# Designing a minibinder against Mitsuokella tail completion protein gp17

Target, gp17: MIKHMPVLELQQAIYDLLEKGQTTKVYREVPAEAESPYIMLGLCIMKPDADETKTNVIWNCSVAIDIWSTGAGTGEIIEDESESDTAQQIPDQAKKVYEAVNDINYLVSKYGDRIAVDGYKALDADVEQCETYPTSDLGYHATITTRFLLTDK

Starting binder: QSLEDAIADFNAFIEEARRQGIARPSEEQRRRARERAERFQEYLVERSRRRISREEYQALRRANLAALIFQDELN

Predicted structure:
Amino acid sequence: MIKHMPVLELQQAIYDLLEKGQTTKVYREVPAEAESPYIMLGLCIMKPDADETKTNVIWNCSVAIDIWSTGAGTGEIIEDESESDTAQQIPDQAKKVYEAVNDINYLVSKYGDRIAVDGYKALDADVEQCETYPTSDLGYHATITTRFLLTDK
Amino acid sequence: QSLEDAIADFNAFIEEARRQGIARPSEEQRRRARERAERFQEYLVERSRRRISREEYQALRRANLAALIFQDELN
Repeated sequence: MIKHMPVLELQQAIYDLLEKGQTTKVYREVPAEAESPYIMLGLCIMKPDADETKTNVIWNCSVAIDIWSTGAGTGEIIEDESESDTAQQIPDQAKKVYEAVNDINYLVSKYGDRIAVDGYKALDADVEQCETYPTSDLGYHATITTRFLLTDK
Repeated sequence: QSLEDAIADFNAFIEEARRQGIARPSEEQRRRARERAERFQEYLVERSRRRISREEYQALRRANLAALIFQDELN
């Protein structure tokens, strides 16, 4: 009764949703020169339902979608408060992070319950929380925790 | 316990389990291995919910994927 876990299939489906629906670059493996900010597919947990007598397995999937903004990617040092261009660059990065968070929330909430997962049918999707943390690089790391319910076809 | 140590402990567990896979595991061994992998993944998620470096976060992602692949092999 236990079947193949849709790890790669769900990650591919989320990647496709975000690549089609918004403009912040999405990575599975982040290159060293990635422009800030970027989206990274994060940690997954996948649990099948407990009832093994059913003909179908329902996968309860928790997927983190991460946005990284690195201070080094901006190129400007904040220590000179007399420079208006420097101040504008910091708000621009924060604005791009907020836009990516809003885009992900919208796309998952609106389309997640019919996301195209190869070999599976999406039943439900939700955005559970968004958390933001400062990084050691004077940037930001936002994590959006999503949940997907999938059944095999 | 440090993140590096926790990842190394789990990787050693995976390698031993695969080595024993030459002798077919019992259902109880499979269940225990699934539970161990699930607890490890929950640890990785908890660890990801605090200030960490990009390099540490990528290490968490790789460890998480390895655990998921291992769980799939047990099915």

All structures and effects described here come from computation, and none has been measured in an experiment.

## Trial 1: R49M and Y57D

In the starting binder, our baseline, R49 on helix 2 hydrogen-bonds through its backbone to target Y133. Binder Y57, on helix 3, packs against target M40, L43, D66, W68 and H141 and hydrogen-bonds to D66. Suppose someone claims that R49M with Y57D makes a better binder. Do you agree?

Result: Disagree; predicted binding is far worse, and the baseline stays. No reliable bound arrangement emerges. Aspartate would remove a large ring and put negative charge beside target D66, a plausible cause, though R49M may contribute.

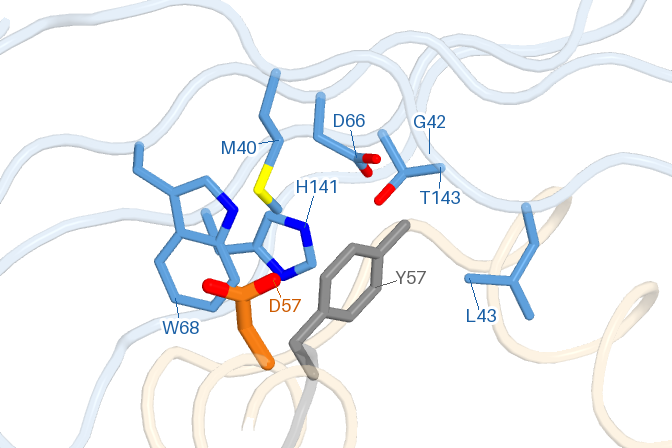
Y57D overlaid on the baseline pose near target M40, L43, D66, W68 and H141, with the old side chain gray, the new one orange and target residues blue. The close-ups each come from a single predicted structure, whose polar contacts are dashed; a bond that most other predictions lack is treated as absent in the text.

## Trial 2: E42Y and L60E

Binder E42, on helix 2, forms a salt bridge with target K47, while L60, on helix 3, grazes target L43. Would E42Y with L60E hurt binding?

Result: Yes, it is predicted to hurt badly, so both are dropped. The model cannot place this binder with confidence. Tyrosine cannot form the salt bridge, and glutamate brings charge beside a hydrophobic leucine; either could be responsible.

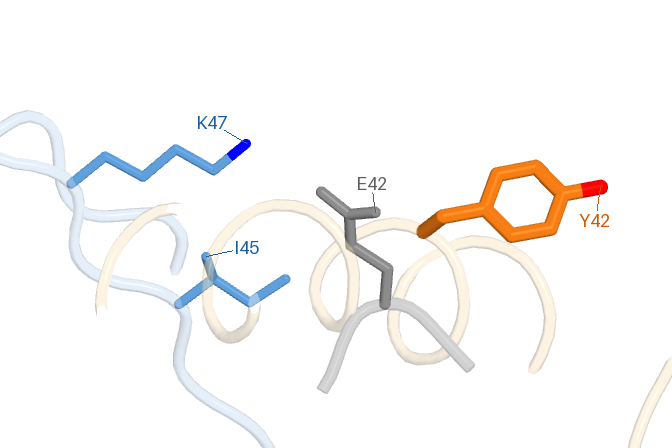
E42Y overlaid on the baseline pose, beside target I45 and K47.

## Trial 3: R34H and R51H

Binder R34, on helix 2, has no lasting target contact. R51, in the loop that follows, hydrogen-bonds to the backbone of target T135 and rests on S136. Could R34H with R51H boost affinity?

Result: No, predicted binding stays level, and neither is kept. H34 makes no steady contact either. H51 bonds to the backbone of target P134 and packs along P134 to S136, apparently trading one loop contact for a comparable one.

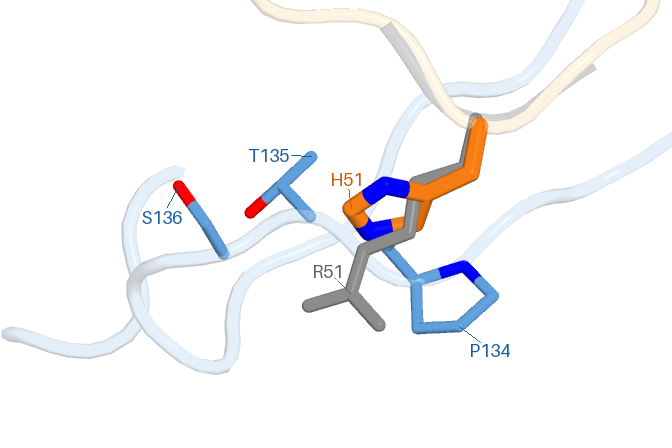
R51H beside target P134, T135 and S136.

## Trial 4: Q29E, R51G and R54P

Binder Q29, on helix 2, makes no steady contact, and R51 holds target T135 and S136. R54, early in helix 3, hydrogen-bonds to target Y38 and packs on W68. If you can afford only improvements, does Q29E with R51G and R54P qualify?

Result: It doesn't; predicted binding is flat, and the baseline stands. E29 and G51 do not engage the target, while P54 still meets target W68 and binder Q58 gains contact with target V30 and M40. The two arginines' hydrogen bonds seem dispensable.

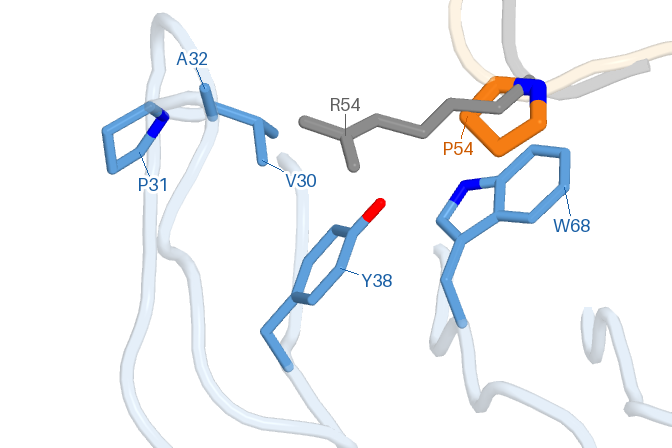
R54P among target V30, Y38 and W68.

## Trial 5: I69F

Binder I69, late in helix 3, has no consistent contact with the target. How would binding shift with I69F?

Result: It would probably strengthen, and this variant becomes the baseline. F69 packs against L8 on a target helix. The larger ring likely reaches hydrophobic surface that isoleucine cannot.

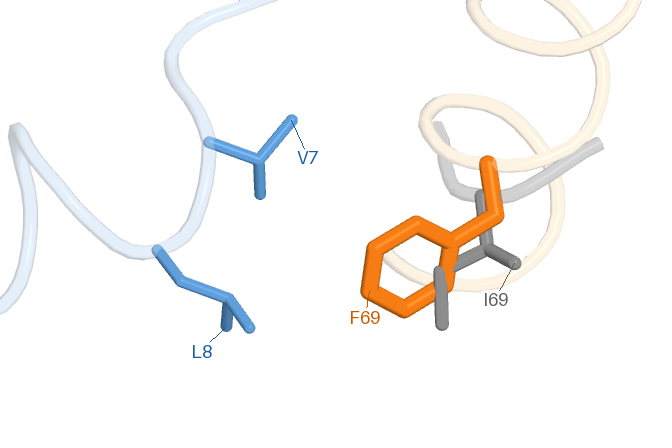
I69F beside target V7 and L8.

## Trial 6: Q29E and F69V

Binder Q29 has no steady partner, and F69 rests on target L8. Does Q29E with F69V compromise recognition?

Result: Yes, predicted recognition suffers, so the baseline stays. Neither new residue holds a target contact. F69V is the likelier cause, since valine, like the original isoleucine, seems too short to reach target L8.

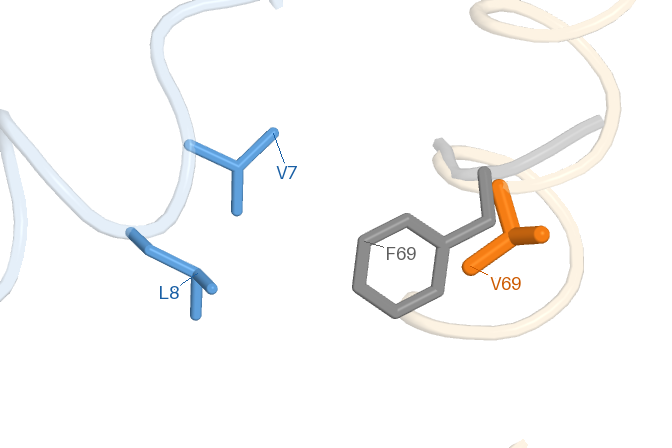
F69V beside target V7 and L8.

## Trial 7: E42D

Binder E42 pairs with target K47. The claim this time is that E42D improves binding. Agree or disagree?

Result: Disagree; the two are predicted to be about equal, and E42 stays. The shorter aspartate loses the salt bridge and only brushes target I45. That bridge therefore seems to add little, which casts more suspicion on L60E in trial 2, although a bulky tyrosine could do its own harm.

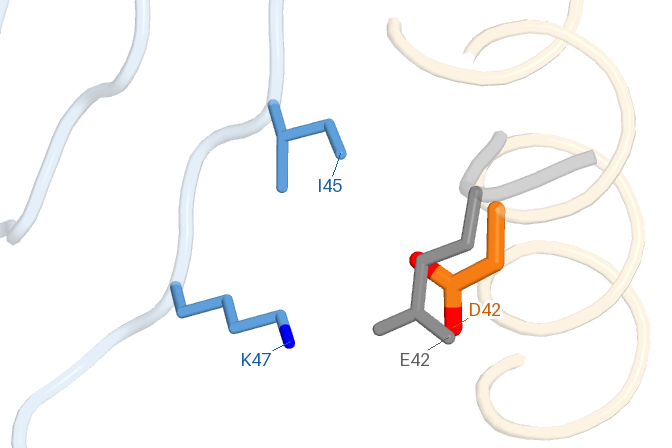
E42D near target I45 and K47.

## Trial 8: I52V, R54P and R61V

Binder loop residue I52 grazes target W68 and H141, and R54 packs on W68. R61, midway along helix 3, hydrogen-bonds to the backbones of target R28 and L41 and lies against M40 and G42. Would I52V, R54P and R61V together hurt binding?

Result: No, they are predicted to help, and all three enter the baseline. V52 brushes target W68, P54 packs on it, and V61 covers target M40, G42 and L43. A compact hydrophobic residue may suit this nonpolar strand surface better than arginine, and proline is often comfortable near a helix's start, but the credit cannot be divided.

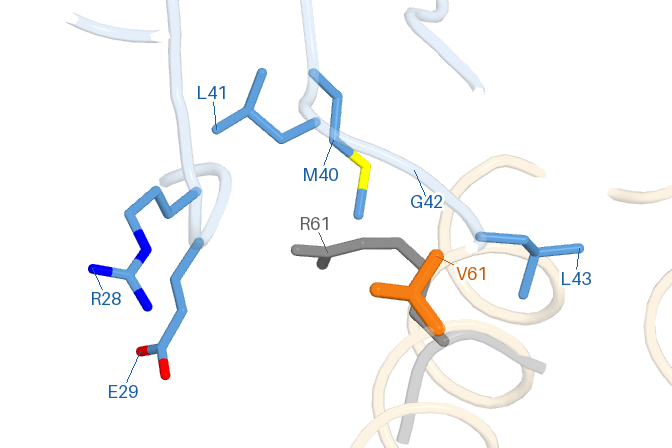
R61V among target R28, M40, L41, G42 and L43.

## Trial 9: L60I and N64F

On helix 3, binder L60 lightly touches target L43. N64 packs on target L43 and C44 and hydrogen-bonds to the C44 backbone. Could L60I with N64F raise affinity?

Result: No, predicted binding falls sharply, and both are discarded. I60 still only grazes target L43. F64 packs on target L43 and I45 but loses the hydrogen bond, and binder Q41 and L68 also lose their contacts with target C44. The ring may crowd a strand backbone that needs a polar partner.

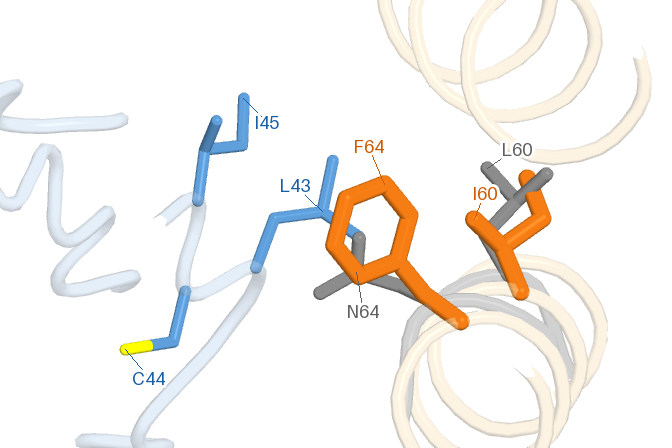
N64F and L60I beside target L43, C44 and I45.

## Trial 10: R50Q

Binder R50, at the end of helix 2, has no stable target contact. On a budget that covers only improvements, does R50Q qualify?

Result: It doesn't; computed binding is essentially unchanged, and R50 remains. Glutamine finds no partner either, so this position probably matters little to the interface.

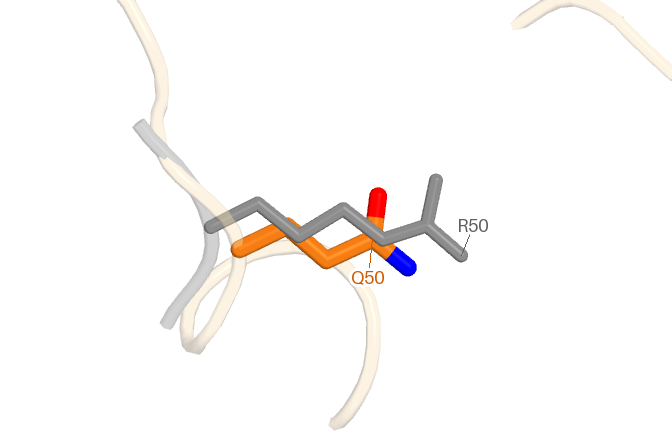
R50Q, with no target residue close enough to draw.

## Trial 11: Q58L and L68V

On helix 3, binder Q58 lies against target V30 and M40, and L68 against target V7, C44 and M46. How would binding respond to Q58L with L68V?

Result: It would likely weaken greatly, so the baseline holds. No dependable complex is predicted. Valine is shorter and less favorable in helices, so it may underfill the hydrophobic site, though Q58L could share the blame.

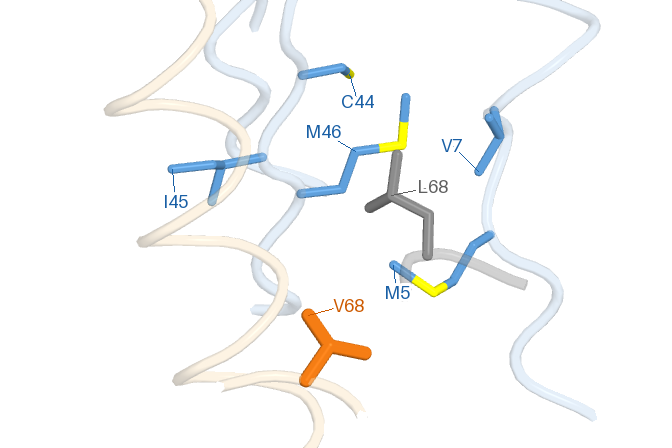
L68V overlaid on the baseline pose, near target M5, V7, C44 and M46.

## Trial 12: P54R and V61R

Binder P54 packs on target W68, and V61 on target M40, G42 and L43. Does P54R with V61R compromise recognition?

Result: Yes, modelled recognition declines, and the baseline stays. The arginines keep that packing and add hydrogen bonds to target Y38 and the R28 and L41 backbones, but binder Q41 loses its bond to target C44 and R49 its salt bridge to target E131. Their bulk may disturb how the binder sits. With V52 still present, I52V alone seems unlikely to explain trial 8.

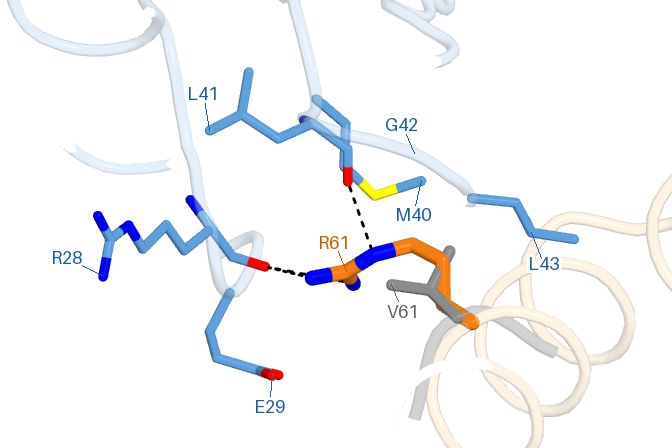
V61R among target R28, M40, L41, G42 and L43.

## Trial 13: S48A and R51G

Binder S48, on helix 2, brushes target L43, and R51 rests on target S136. Someone claims that S48A with R51G binds better. Do you agree?

Result: Agree; predicted binding improves, and both join the baseline. A48 packs on target Y133, G51 skims P134 and T135, and binder S53 gains a backbone hydrogen bond to target S136. Alanine favors helices and suits an aromatic neighbor, while glycine may ease the turn. R51G brought no gain in trial 4's combination, so it may depend on its companions.

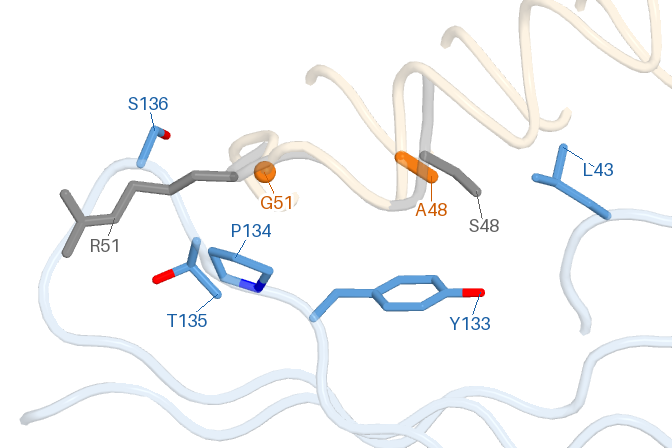
R51G and S48A near target L43, Y133, P134, T135 and S136.

## Trial 14: G51N and N64M

Binder G51 skims target P134 and T135. N64 packs on target L43 and bonds to the C44 backbone. Would G51N with N64M hurt binding?

Result: Yes, it is predicted to hurt, and neither is kept. N51 has no steady contact, and binder A48 and R49 stop packing on target Y133. M64 keeps target L43 but, like phenylalanine earlier, cannot supply the hydrogen bond, which plausibly explains part of the decline.

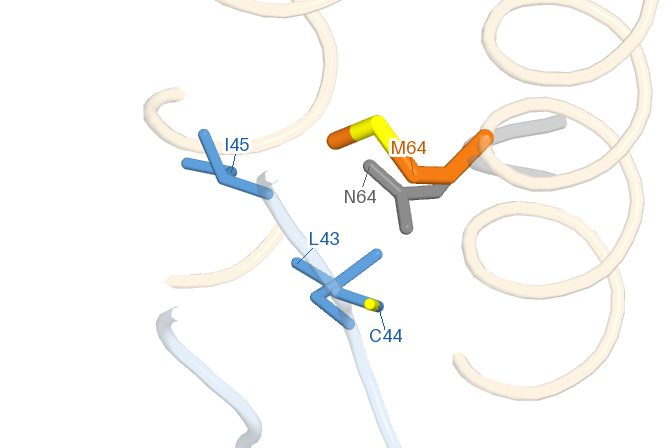
N64M beside target L43, C44 and I45.

## Trial 15: R49Y and Y57F

Binder R49 forms a salt bridge with target E131 and packs on Y133. Y57 sits among target M40, G42, L43, D66, W68 and H141, hydrogen-bonding to D66 and the L43 backbone. Could R49Y with Y57F boost affinity?

Result: No, predicted binding drops steeply, and the baseline stands. Y49 only grazes target E131, Y133 and their neighbors. F57 retains most of the packing but, lacking a hydroxyl, loses both hydrogen bonds. These polar links probably matter, although the two positions are again changed together.

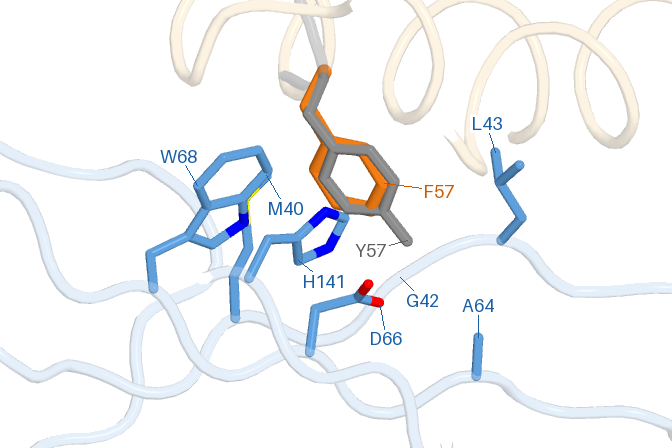
Y57F among target M40, L43, D66, W68 and H141.

## Trial 16: A17E and L60M

Binder A17, on helix 1, has no steady target contact, and L60 just reaches target L43. If only improvements are worth paying for, does A17E with L60M qualify?

Result: It qualifies; predicted binding rises, and both are carried forward. E17 makes no lasting contact, whereas M60 packs on target L43, as does binder L44. Methionine's flexible reach is the likelier explanation, though an indirect effect of E17 remains possible.

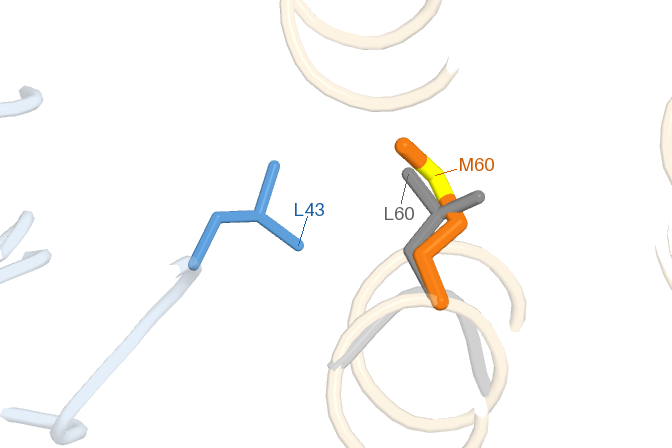
L60M beside target L43.

## Trial 17: N64D and L65N

Binder N64 touches target L43 and bonds to the C44 backbone, while neighboring L65 grazes target V7 and Q11. How would binding shift with N64D and L65N?

Result: It would likely become much weaker, and both are rejected. The model finds no convincing placement. Aspartate resembles asparagine in shape, but its side chain cannot donate a hydrogen bond and brings charge against the strand. L65N may also cost hydrophobic cover and helix stability.

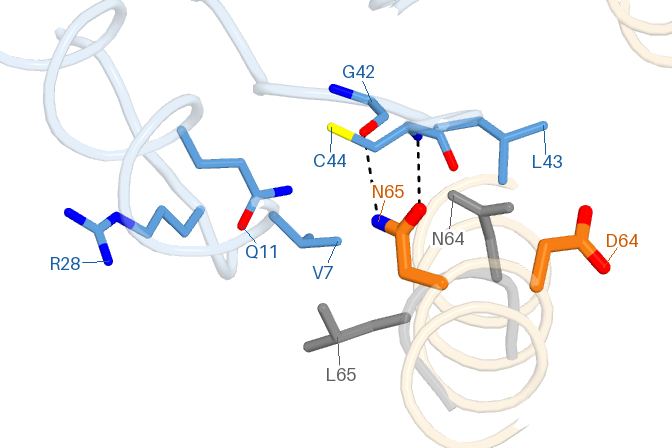
L65N and N64D near target V7, Q11, L43 and C44.

## What the predictions favor

The best design comes from trial 16 and carries A17E, S48A, R51G, I52V, R54P, L60M, R61V and I69F. Its modelled interface is confident, and it is predicted to bind far better than the start.

Final binder: QSLEDAIADFNAFIEEERRQGIARPSEEQRRRARERAERFQEYLVERARRGVSPEEYQAMVRANLAALFFQDELN

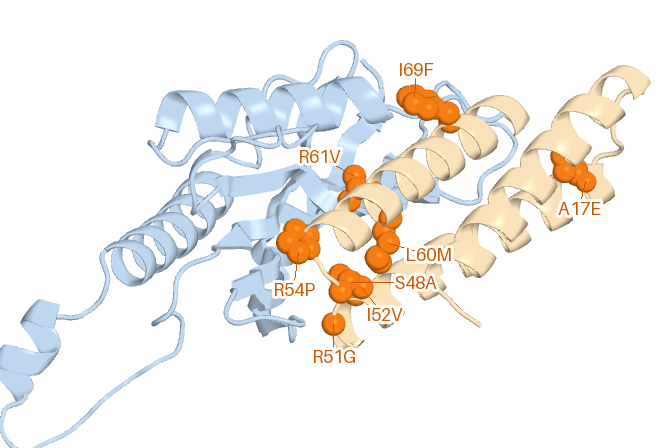
The final complex, with the target pale blue, the binder pale orange and side chains that differ from the start as orange spheres.

The predictions favor hydrophobic cover along helix 3: compact P54 on target W68, flexible M60 on target L43, small V61 on target M40 and G42, L68 against target M5, V7, C44 and M46, and a large ring at 69 reaching target V7 and L8. Of these, only F69 shows its benefit in isolation. Before that helix, small residues at binder 48 and 51 suit the target surface around Y133 to T135.

They also favor a few well-placed polar groups: binder Y57 bonding to target D66 and the L43 backbone, N64 to the target C44 backbone, and R49 pairing with target E131. Binder Q41 and D72, never varied, add bonds to target C44 and H4 respectively.

Variants that replace binder N64, or R49 and Y57 together, all fare worse in the predictions. So do those with glutamate at 60, valine at 68 or 69, or arginines restored at 54 and 61. Each involves more than one change, so treat these as combinations to avoid and their individual causes as inferences.